# Designing a nanobody against a zinc-ribbon protein

The target is a zinc-ribbon domain-containing protein, or possibly one domain of it.

Target sequence: MNEIKDKILKALYLLENEKEKFSDEKFLKYCETVKTNIIKAFKERNLTKDEAKPLLNRVNKLLDLSEKKTITYEEDTKICPNCSTKNRANANFCRKCGHSLK

Starting nanobody, numbered sequentially rather than by an antibody scheme: QVQLQESGGGLVQAGGSLRLSCAASGSDYYIYRMGWYRQAPGKQRELVAHSYSSGRTNYADSVKGRFTISRDNAKNTVYLQMNSLKPEDTAVYYCNALEQTLEEGYKNYWGQGTQVTVSS

Co-folded model of the target and the binder:
Amino acid sequence: MNEIKDKILKALYLLENEKEKFSDEKFLKYCETVKTNIIKAFKERNLTKDEAKPLLNRVNKLLDLSEKKTITYEEDTKICPNCSTKNRANANFCRKCGHSLK
Amino acid sequence: QVQLQESGGGLVQAGGSLRLSCAASGSDYYIYRMGWYRQAPGKQRELVAHSYSSGRTNYADSVKGRFTISRDNAKNTVYLQMNSLKPEDTAVYYCNALEQTLEEGYKNYWGQGTQVTVSS
Repeated sequence: MNEIKDKILKALYLLENEKEKFSDEKFLKYCETVKTNIIKAFKERNLTKDEAKPLLNRVNKLLDLSEKKTITYEEDTKICPNCSTKNRANANFCRKCGHSLK
Repeated sequence: QVQLQESGGGLVQAGGSLRLSCAASGSDYYIYRMGWYRQAPGKQRELVAHSYSSGRTNYADSVKGRFTISRDNAKNTVYLQMNSLKPEDTAVYYCNALEQTLEEGYKNYWGQGTQVTVSS
């Protein structure tokens, strides 16, 4: 029980204070992993809501401050004219059907 | 429960300016994103601008260079400075906030809307 919280706290400390030790891609991935672990620990009752809420708020702040703009690409998207699948604006081919998006 | 309070709409001549404000209250969680959407009669609601708590912004192409979104994180308040207004900017403008929660993941909140009318 305490070990799950302690592991999350250590991960948050590293991400908050030692960001320069991570590539941008690795930093984002680890933040997403920590977020997933916080939510899982809450749903499995390994953390109470009062314990998990501040941890979630911390990791969400880190994700929002990330200079990777993967979430912003949702507004820079284009629709495949063949299958209507949403693709990134810079995609050359539809991710689902392979139709050219040039 | 997040409540959004909008202000600043009204009637303005083409070429004029308006500033919209929206304050969020009642949040227990991190508000990841705030923004503005608009809906003209008979049209779908469309994005105008987003402001992330980091200061990052994103704009619809139709408003780039004319509208500026800004955010006061201490007040959970977002602003939209609208310059060089055109008749096609006429719409109800809705404030939006995106909250990240334990229970439901991302949760959207909407204001009641404020009318902006740009006369020619």

All structures and outcomes here are computed, not measured, so every verdict on binding is a prediction from a modelled interface.

## The binder's CDR1 and CDR3 loops

Should mutating the binder's Tyr32 to Phe and Asn108 to Asp make it bind worse? No, it should bind better, and this variant becomes the incumbent, the best design so far. In CDR1, Phe32 gives up the tyrosine's contact with target Asp64. In CDR3, Asp108 forms a salt bridge with target Arg88 where asparagine had no steady partner. That charge pairing may help, but the pose also shifts, bringing binder Arg45 and Trp110 against target Phe93.

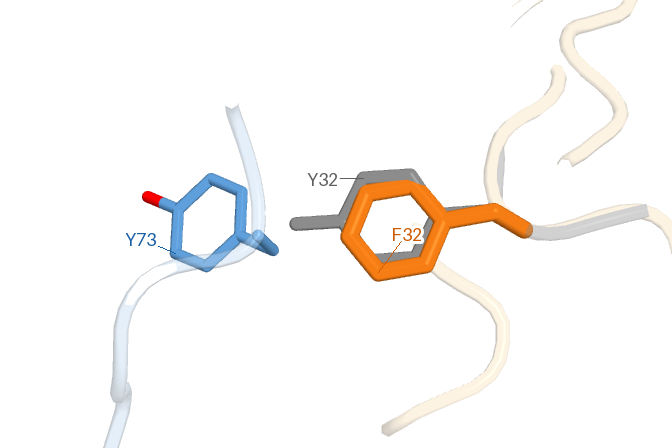
Tyr32 to Phe near target Tyr73, with the old side chain gray, the new one orange and the target blue. In every panel, a dashed line is a polar contact in that particular model; only those that persist from model to model count as bonds in the text.

Do Phe32 to Leu, Asn58 to His and Leu102 to Tyr leave the target more firmly bound? No, far less firmly by prediction, and no reliable pose emerges. Of these, only Leu102 had steady contacts, nestling among target Ile39, Phe42, Lys49, Ala52, Lys53 and Leu56. Tyrosine may be too bulky and polar for that largely hydrophobic patch.

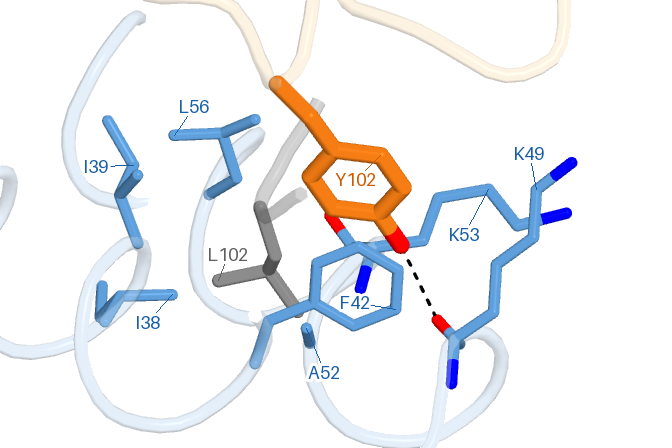
Leu102 to Tyr among target Ile39, Phe42, Ala52 and Leu56.

Are Tyr29 to His, Asn58 to Asp and Leu102 to Pro predicted to strengthen or weaken binding? To weaken it greatly, leaving the placement uncertain. Tyr29 lay against target Lys53 and Leu56, which Leu102 also touched. Both replacements offer less nonpolar surface, a plausible cost at this helix.

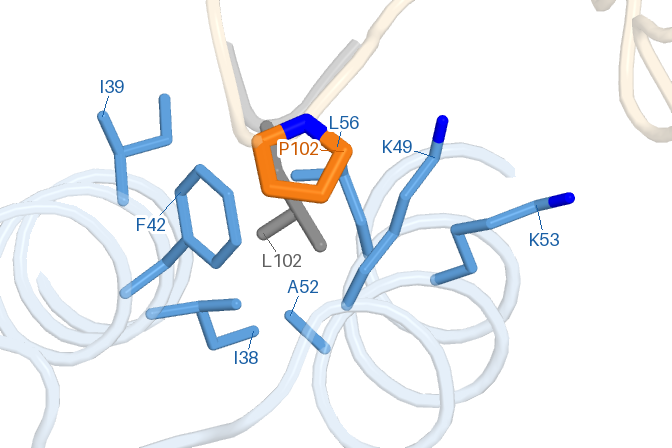
Leu102 to Pro beside target Phe42, Lys53 and Leu56.

Do Tyr29 to Trp, Ser53 to Gln, Gln100 to Glu and Tyr106 to Ser make the association less stable? Yes, the modelled association is less stable. Trp29 retains the tyrosine's contacts, Gln53 still only grazes target Asp64, and Glu100 trades a hydrogen bond to target Lys35 for salt bridges with Lys35 and Lys69. However, Ser106 loses the tyrosine's hold on target Tyr73, Arg88 and Asn90, and binder Asp108 loses its salt bridge. Those losses may outweigh the gains.

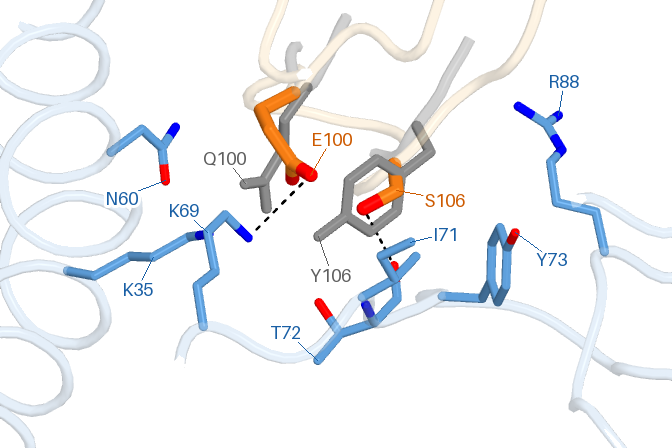
Gln100 to Glu and Tyr106 to Ser, with target Lys35, Lys69, Tyr73 and Arg88.

How does a variant with Tyr30 to Ser and Asn58 to Ser compare with the incumbent? It is predicted to bind far more weakly, with no dependable pose. Tyr30 stretched across target Asn60, Lys61 and Asp64 and hydrogen-bonded to Asp64, a span serine cannot cover. That is the likelier cause, although Asn58, despite lacking steady contacts, has changed in every variant so far that lost its pose.

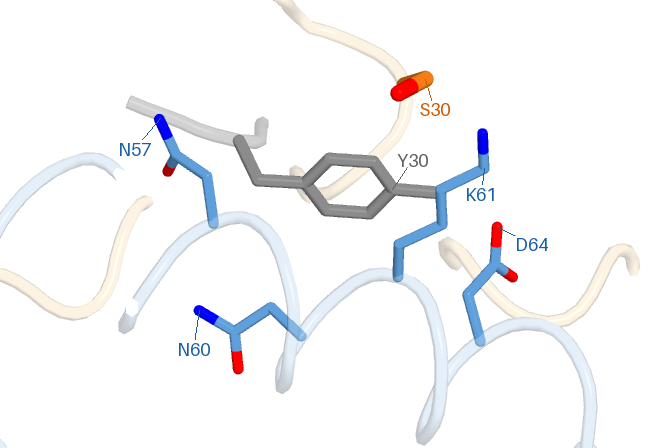
Tyr30 to Ser beside target Asn57, Asn60, Lys61 and Asp64.

## CDR2 and its neighboring loops

Should Gly55 to Tyr and Glu104 to Lys bind worse than the incumbent? Yes, they should. Neither new side chain finds a steady partner, and neither old residue had one. The pose shifts and binder Asp108 parts from target Arg88, but the local contacts do not explain why.

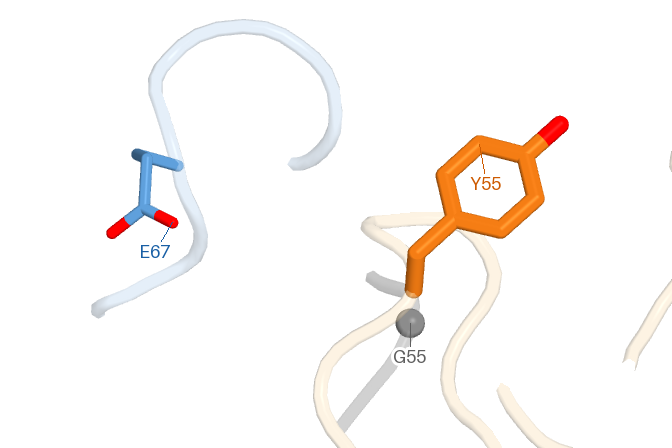
Gly55 to Tyr near target Glu67.

Is the target held more firmly with His50 to Thr, Tyr52 to Trp, Leu102 to His and Glu104 to Ile? No, the predicted hold is far weaker, and the pose is unresolved. His50 had rested against target Arg95, while Tyr52 and Glu104 made little or no contact. Putting polar histidine into Leu102's hydrophobic site is one plausible cause.

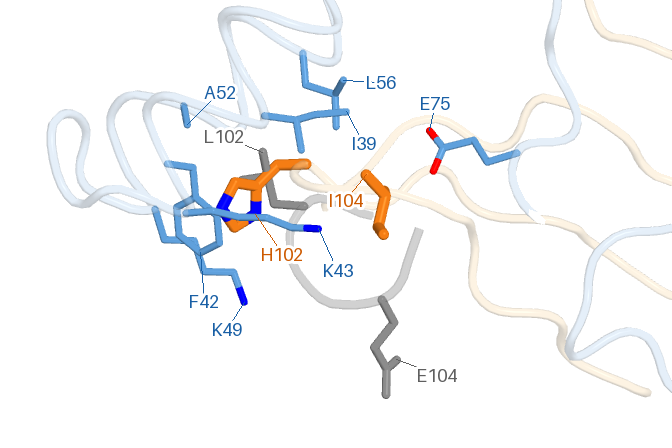
Leu102 to His and Glu104 to Ile, with target Phe42, Leu56 and Glu75.

Would Tyr52 to Gly and Ser53 to Arg strengthen or weaken binding? Neither; predicted binding stays about the same, and the incumbent remains. Position 52 has no steady contact before or after, so the ring seems dispensable. Arg53, like serine, only brushes target Asp64: an opposite charge nearby does not guarantee a salt bridge.

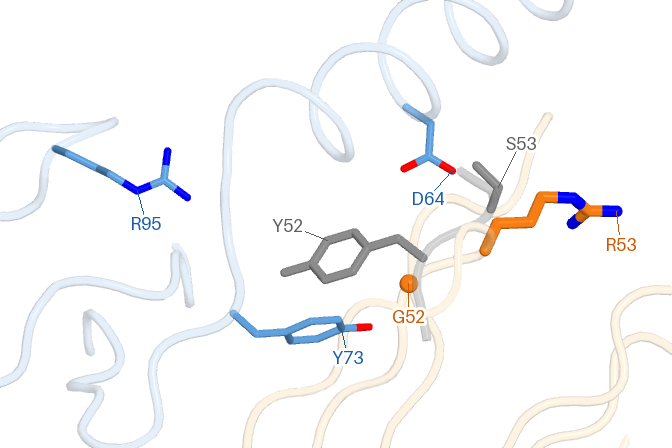
Ser53 to Arg and Tyr52 to Gly, with target Asp64, Tyr73 and Arg95.

Do Tyr29 to Leu, Gly55 to Asp, Arg56 to Glu and Glu103 to Gly destabilize the complex? Yes, severely in the model, which cannot place the binder with confidence. The mutations remove Tyr29's ring and the side chain with which Glu103 paired with target Lys49 and touched Phe42. They also put acids near target Glu67, which Arg56 had grazed, so repulsion may contribute.

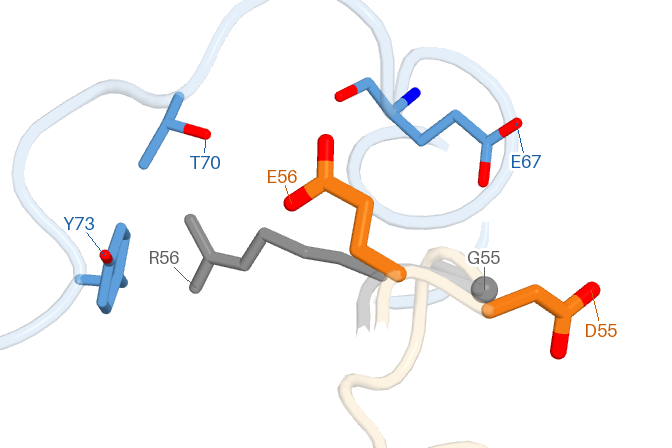
Arg56 to Glu and Gly55 to Asp near target Glu67, Thr70 and Tyr73.

How does the binder fare with Ser53 to Ala, Gln100 to Glu, Gly105 to Pro and Lys107 to Glu? It is predicted to bind more tightly and becomes the incumbent. Glu100 again bridges to target Lys35 and Lys69, while the other new residues make faint contact at most. Binder Ser54 gains a hydrogen bond to target Asp64, and Tyr37 one to the backbone of target Arg95. These gains also appeared in the weaker variant carrying Ser106, so they cannot be the whole explanation. Pro105 might stiffen CDR3, but no variant tests it alone.

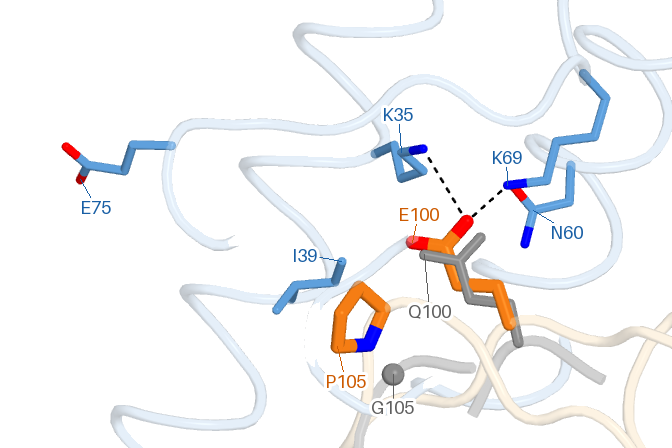
Gln100 to Glu and Gly105 to Pro, with target Lys35, Lys69 and Glu75.

## Contacts around target Asp64

Should Asp28 to Pro, Tyr30 to Pro, Ser54 to Gln and Tyr106 to Trp impair binding? Yes, binding should be far worse, and no credible pose is found. Asp28 formed a salt bridge with target Lys53, and both it and Tyr30 made backbone hydrogen bonds to Asn57. Prolines lack the amide hydrogen and could distort this loop. Ser54's bonds to target Asp64 and Tyr106's contact with Arg88 are also at risk.

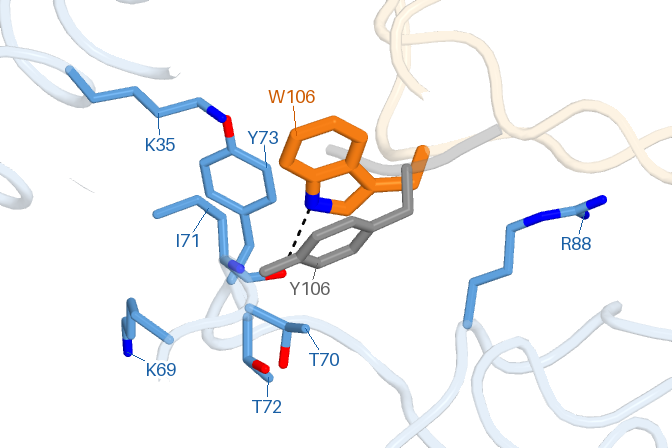
Tyr106 to Trp near target Ile71, Tyr73 and Arg88.

Do Phe32 to Tyr, Ser54 to Tyr and Tyr106 to Phe give a firmer grip? No, the computed grip is far weaker, with no trustworthy pose. Phe32 had come to rest on target Lys69 and Ile71, and Tyr106 on Arg88. Ser54 sat against target Asp64 and Leu65, bonding to Asp64 through both backbone and side chain. A large ring may not fit there.

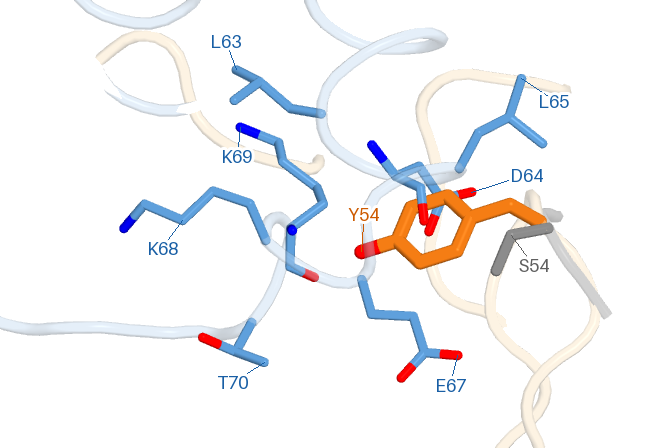
Ser54 to Tyr beside target Asp64, Leu65 and Glu67.

Which way do Phe32 to Tyr, Tyr52 to Arg and Glu100 to Gln move predicted binding? They strengthen it, and the variant takes over as incumbent. Where Tyr52 scarcely reached target Asp64, Arg52 forms salt bridges with Asp64 and Glu67, bonds to Asp64's backbone and lies against Ile71. In the shifted pose, Tyr32 returns to target Asp64, and Gln100 touches Asn60 instead of the lysines. Since those two mutations restore starting residues, arginine's fit to the acidic patch is the most appealing explanation, though it is not isolated.

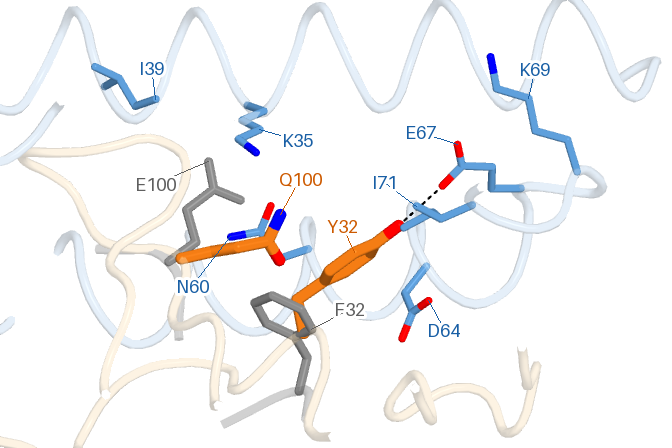
Glu100 to Gln and Phe32 to Tyr, with target Lys35, Asn60, Asp64 and Lys69.

## The helical face from Lys35 to Asn60

Is the association less stable with Tyr32 to Gln, Leu102 to Pro and Glu107 to Arg? Yes, it is predicted to be much less stable. Pro102 keeps contact with target Phe42 and Leu56 but loses Lys49 and Ala52. Gln32 hardly reaches target Asp64, and position 107 has no steady partner either way. The pose shifts and binder Arg52 loses its bond to Asp64's backbone, suggesting that both patches suffer.

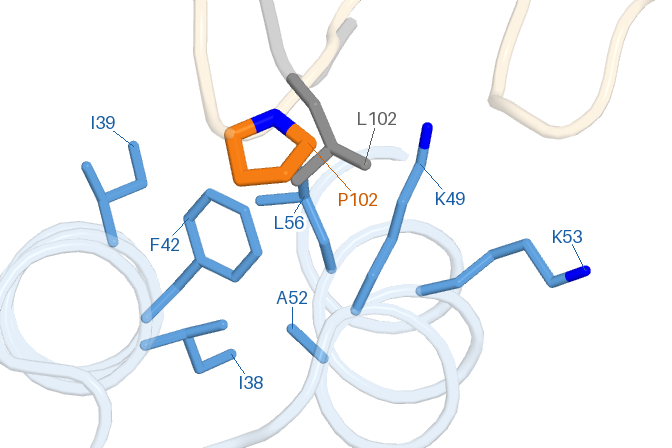
Leu102 to Pro among target Phe42, Lys49, Ala52 and Leu56.

How do Tyr29 to Gln, Thr57 to Val, Asn58 to Leu and Tyr106 to His compare with the incumbent? The variant is expected to bind more weakly. Gln29 gains a hydrogen bond to target Asn57 but loses Leu56, and the pose moves. His106 picks up target Tyr73, while Val57 and Leu58 make no steady contact. The new polar bond may not repay the lost hydrophobic packing.

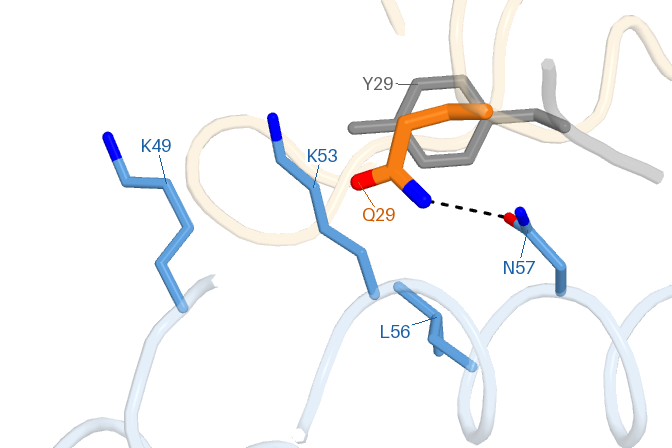
Tyr29 to Gln beside target Lys53, Leu56 and Asn57.

Should Gln100 to Glu and Glu104 to Asp bind worse? Yes, the prediction is worse. Glu100 exchanges contact with target Asn60 for a salt bridge to Lys35, Asp104 loses a faint contact with target Arg95, and the pose shifts. The contacts offer no clear cause. Glu100 has now appeared in both stronger and weaker variants, so its salt bridge is no assurance of a gain.

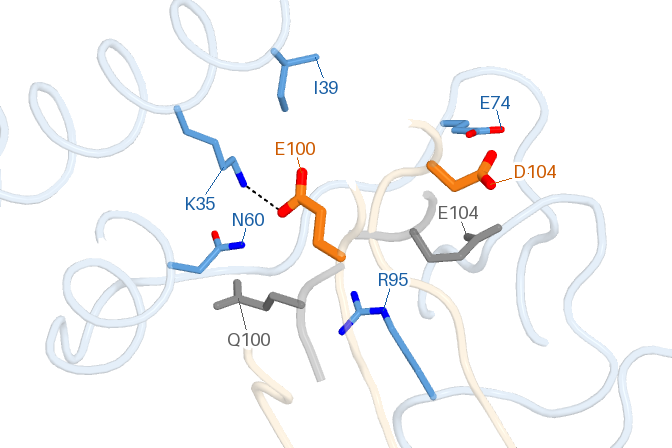
Gln100 to Glu and Glu104 to Asp, with target Lys35, Asn60 and Arg95.

Do Asp28 to Ser, Tyr29 to Trp, Gln100 to Asp and Tyr106 to Gln hold the target more firmly? No, far less firmly in the model. Ser28 reduces the salt bridge with target Lys53 to a hydrogen bond. As the pose shifts, Trp29 adds contact with target Lys49, Asp100 pairs with Lys35, and Gln106 meets Ile71. The lost charge pair may matter, but the contacts do not account for so large a drop.

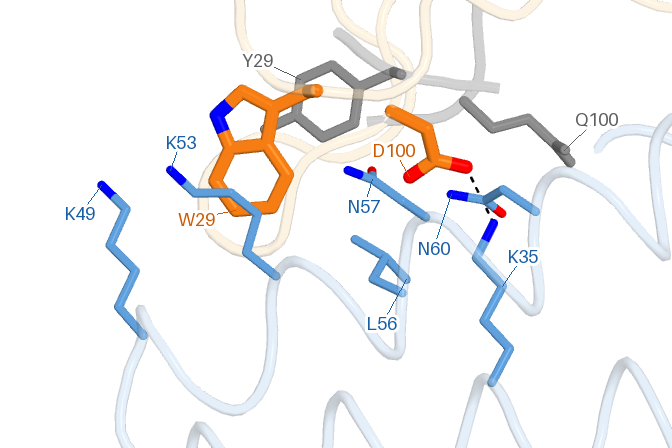
Tyr29 to Trp and Gln100 to Asp, with target Lys35, Lys49, Lys53 and Leu56.

## The whole interface

The best design is the variant that introduced Arg52. It differs from the start by Tyr52 to Arg, Ser53 to Ala, Gly105 to Pro, Lys107 to Glu and Asn108 to Asp. It is predicted to bind far better than the start, with moderate confidence in the modelled interface.

Final sequence: QVQLQESGGGLVQAGGSLRLSCAASGSDYYIYRMGWYRQAPGKQRELVAHSRASGRTNYADSVKGRFTISRDNAKNTVYLQMNSLKPEDTAVYYCNALEQTLEEPYEDYWGQGTQVTVSS

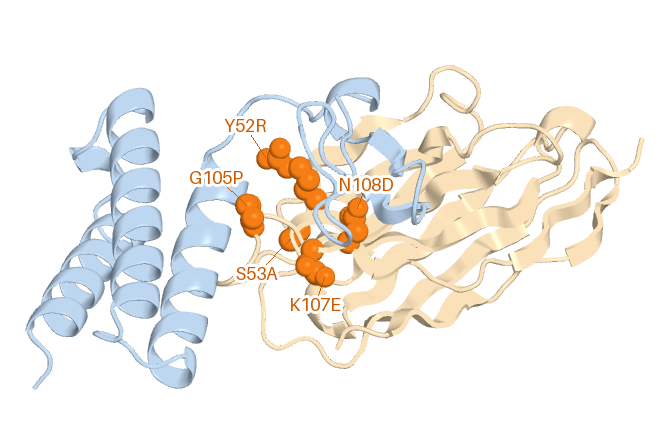
The final complex, with the target pale blue, the binder pale orange and side chains that differ from the start as orange spheres.

What does this target want from a binder? Because mutations always came in groups, each preference is an inference. The predictions favor leucine at binder position 102, against target Phe42, Ala52 and Leu56, and tyrosine at 29, against Lys53 and Leu56. Around target Asp64 they favor Tyr30, a small hydrogen-bonding Ser54 and a positive Arg52 that also reaches Glu67, with Tyr32 packing alongside.

Acids suit the target's basic side chains: binder Asp28 pairs with Lys53, Glu103 with Lys49, and Asp108 with Arg95 in the final pose. Binder Arg33 pairs with target Asp76, and Arg56 bonds to the backbone of target Glu67 and Lys68.

The predictions argue against prolines at 28 and 30, larger residues at 54, and replacing Tyr29, Tyr30 or Leu102. Every variant altering Asn58 or Tyr106 also fared worse, although their final contacts are too faint to say why. An acid at 100 offers no consistent benefit, so a new salt bridge is worth judging by what happens to the rest of the interface.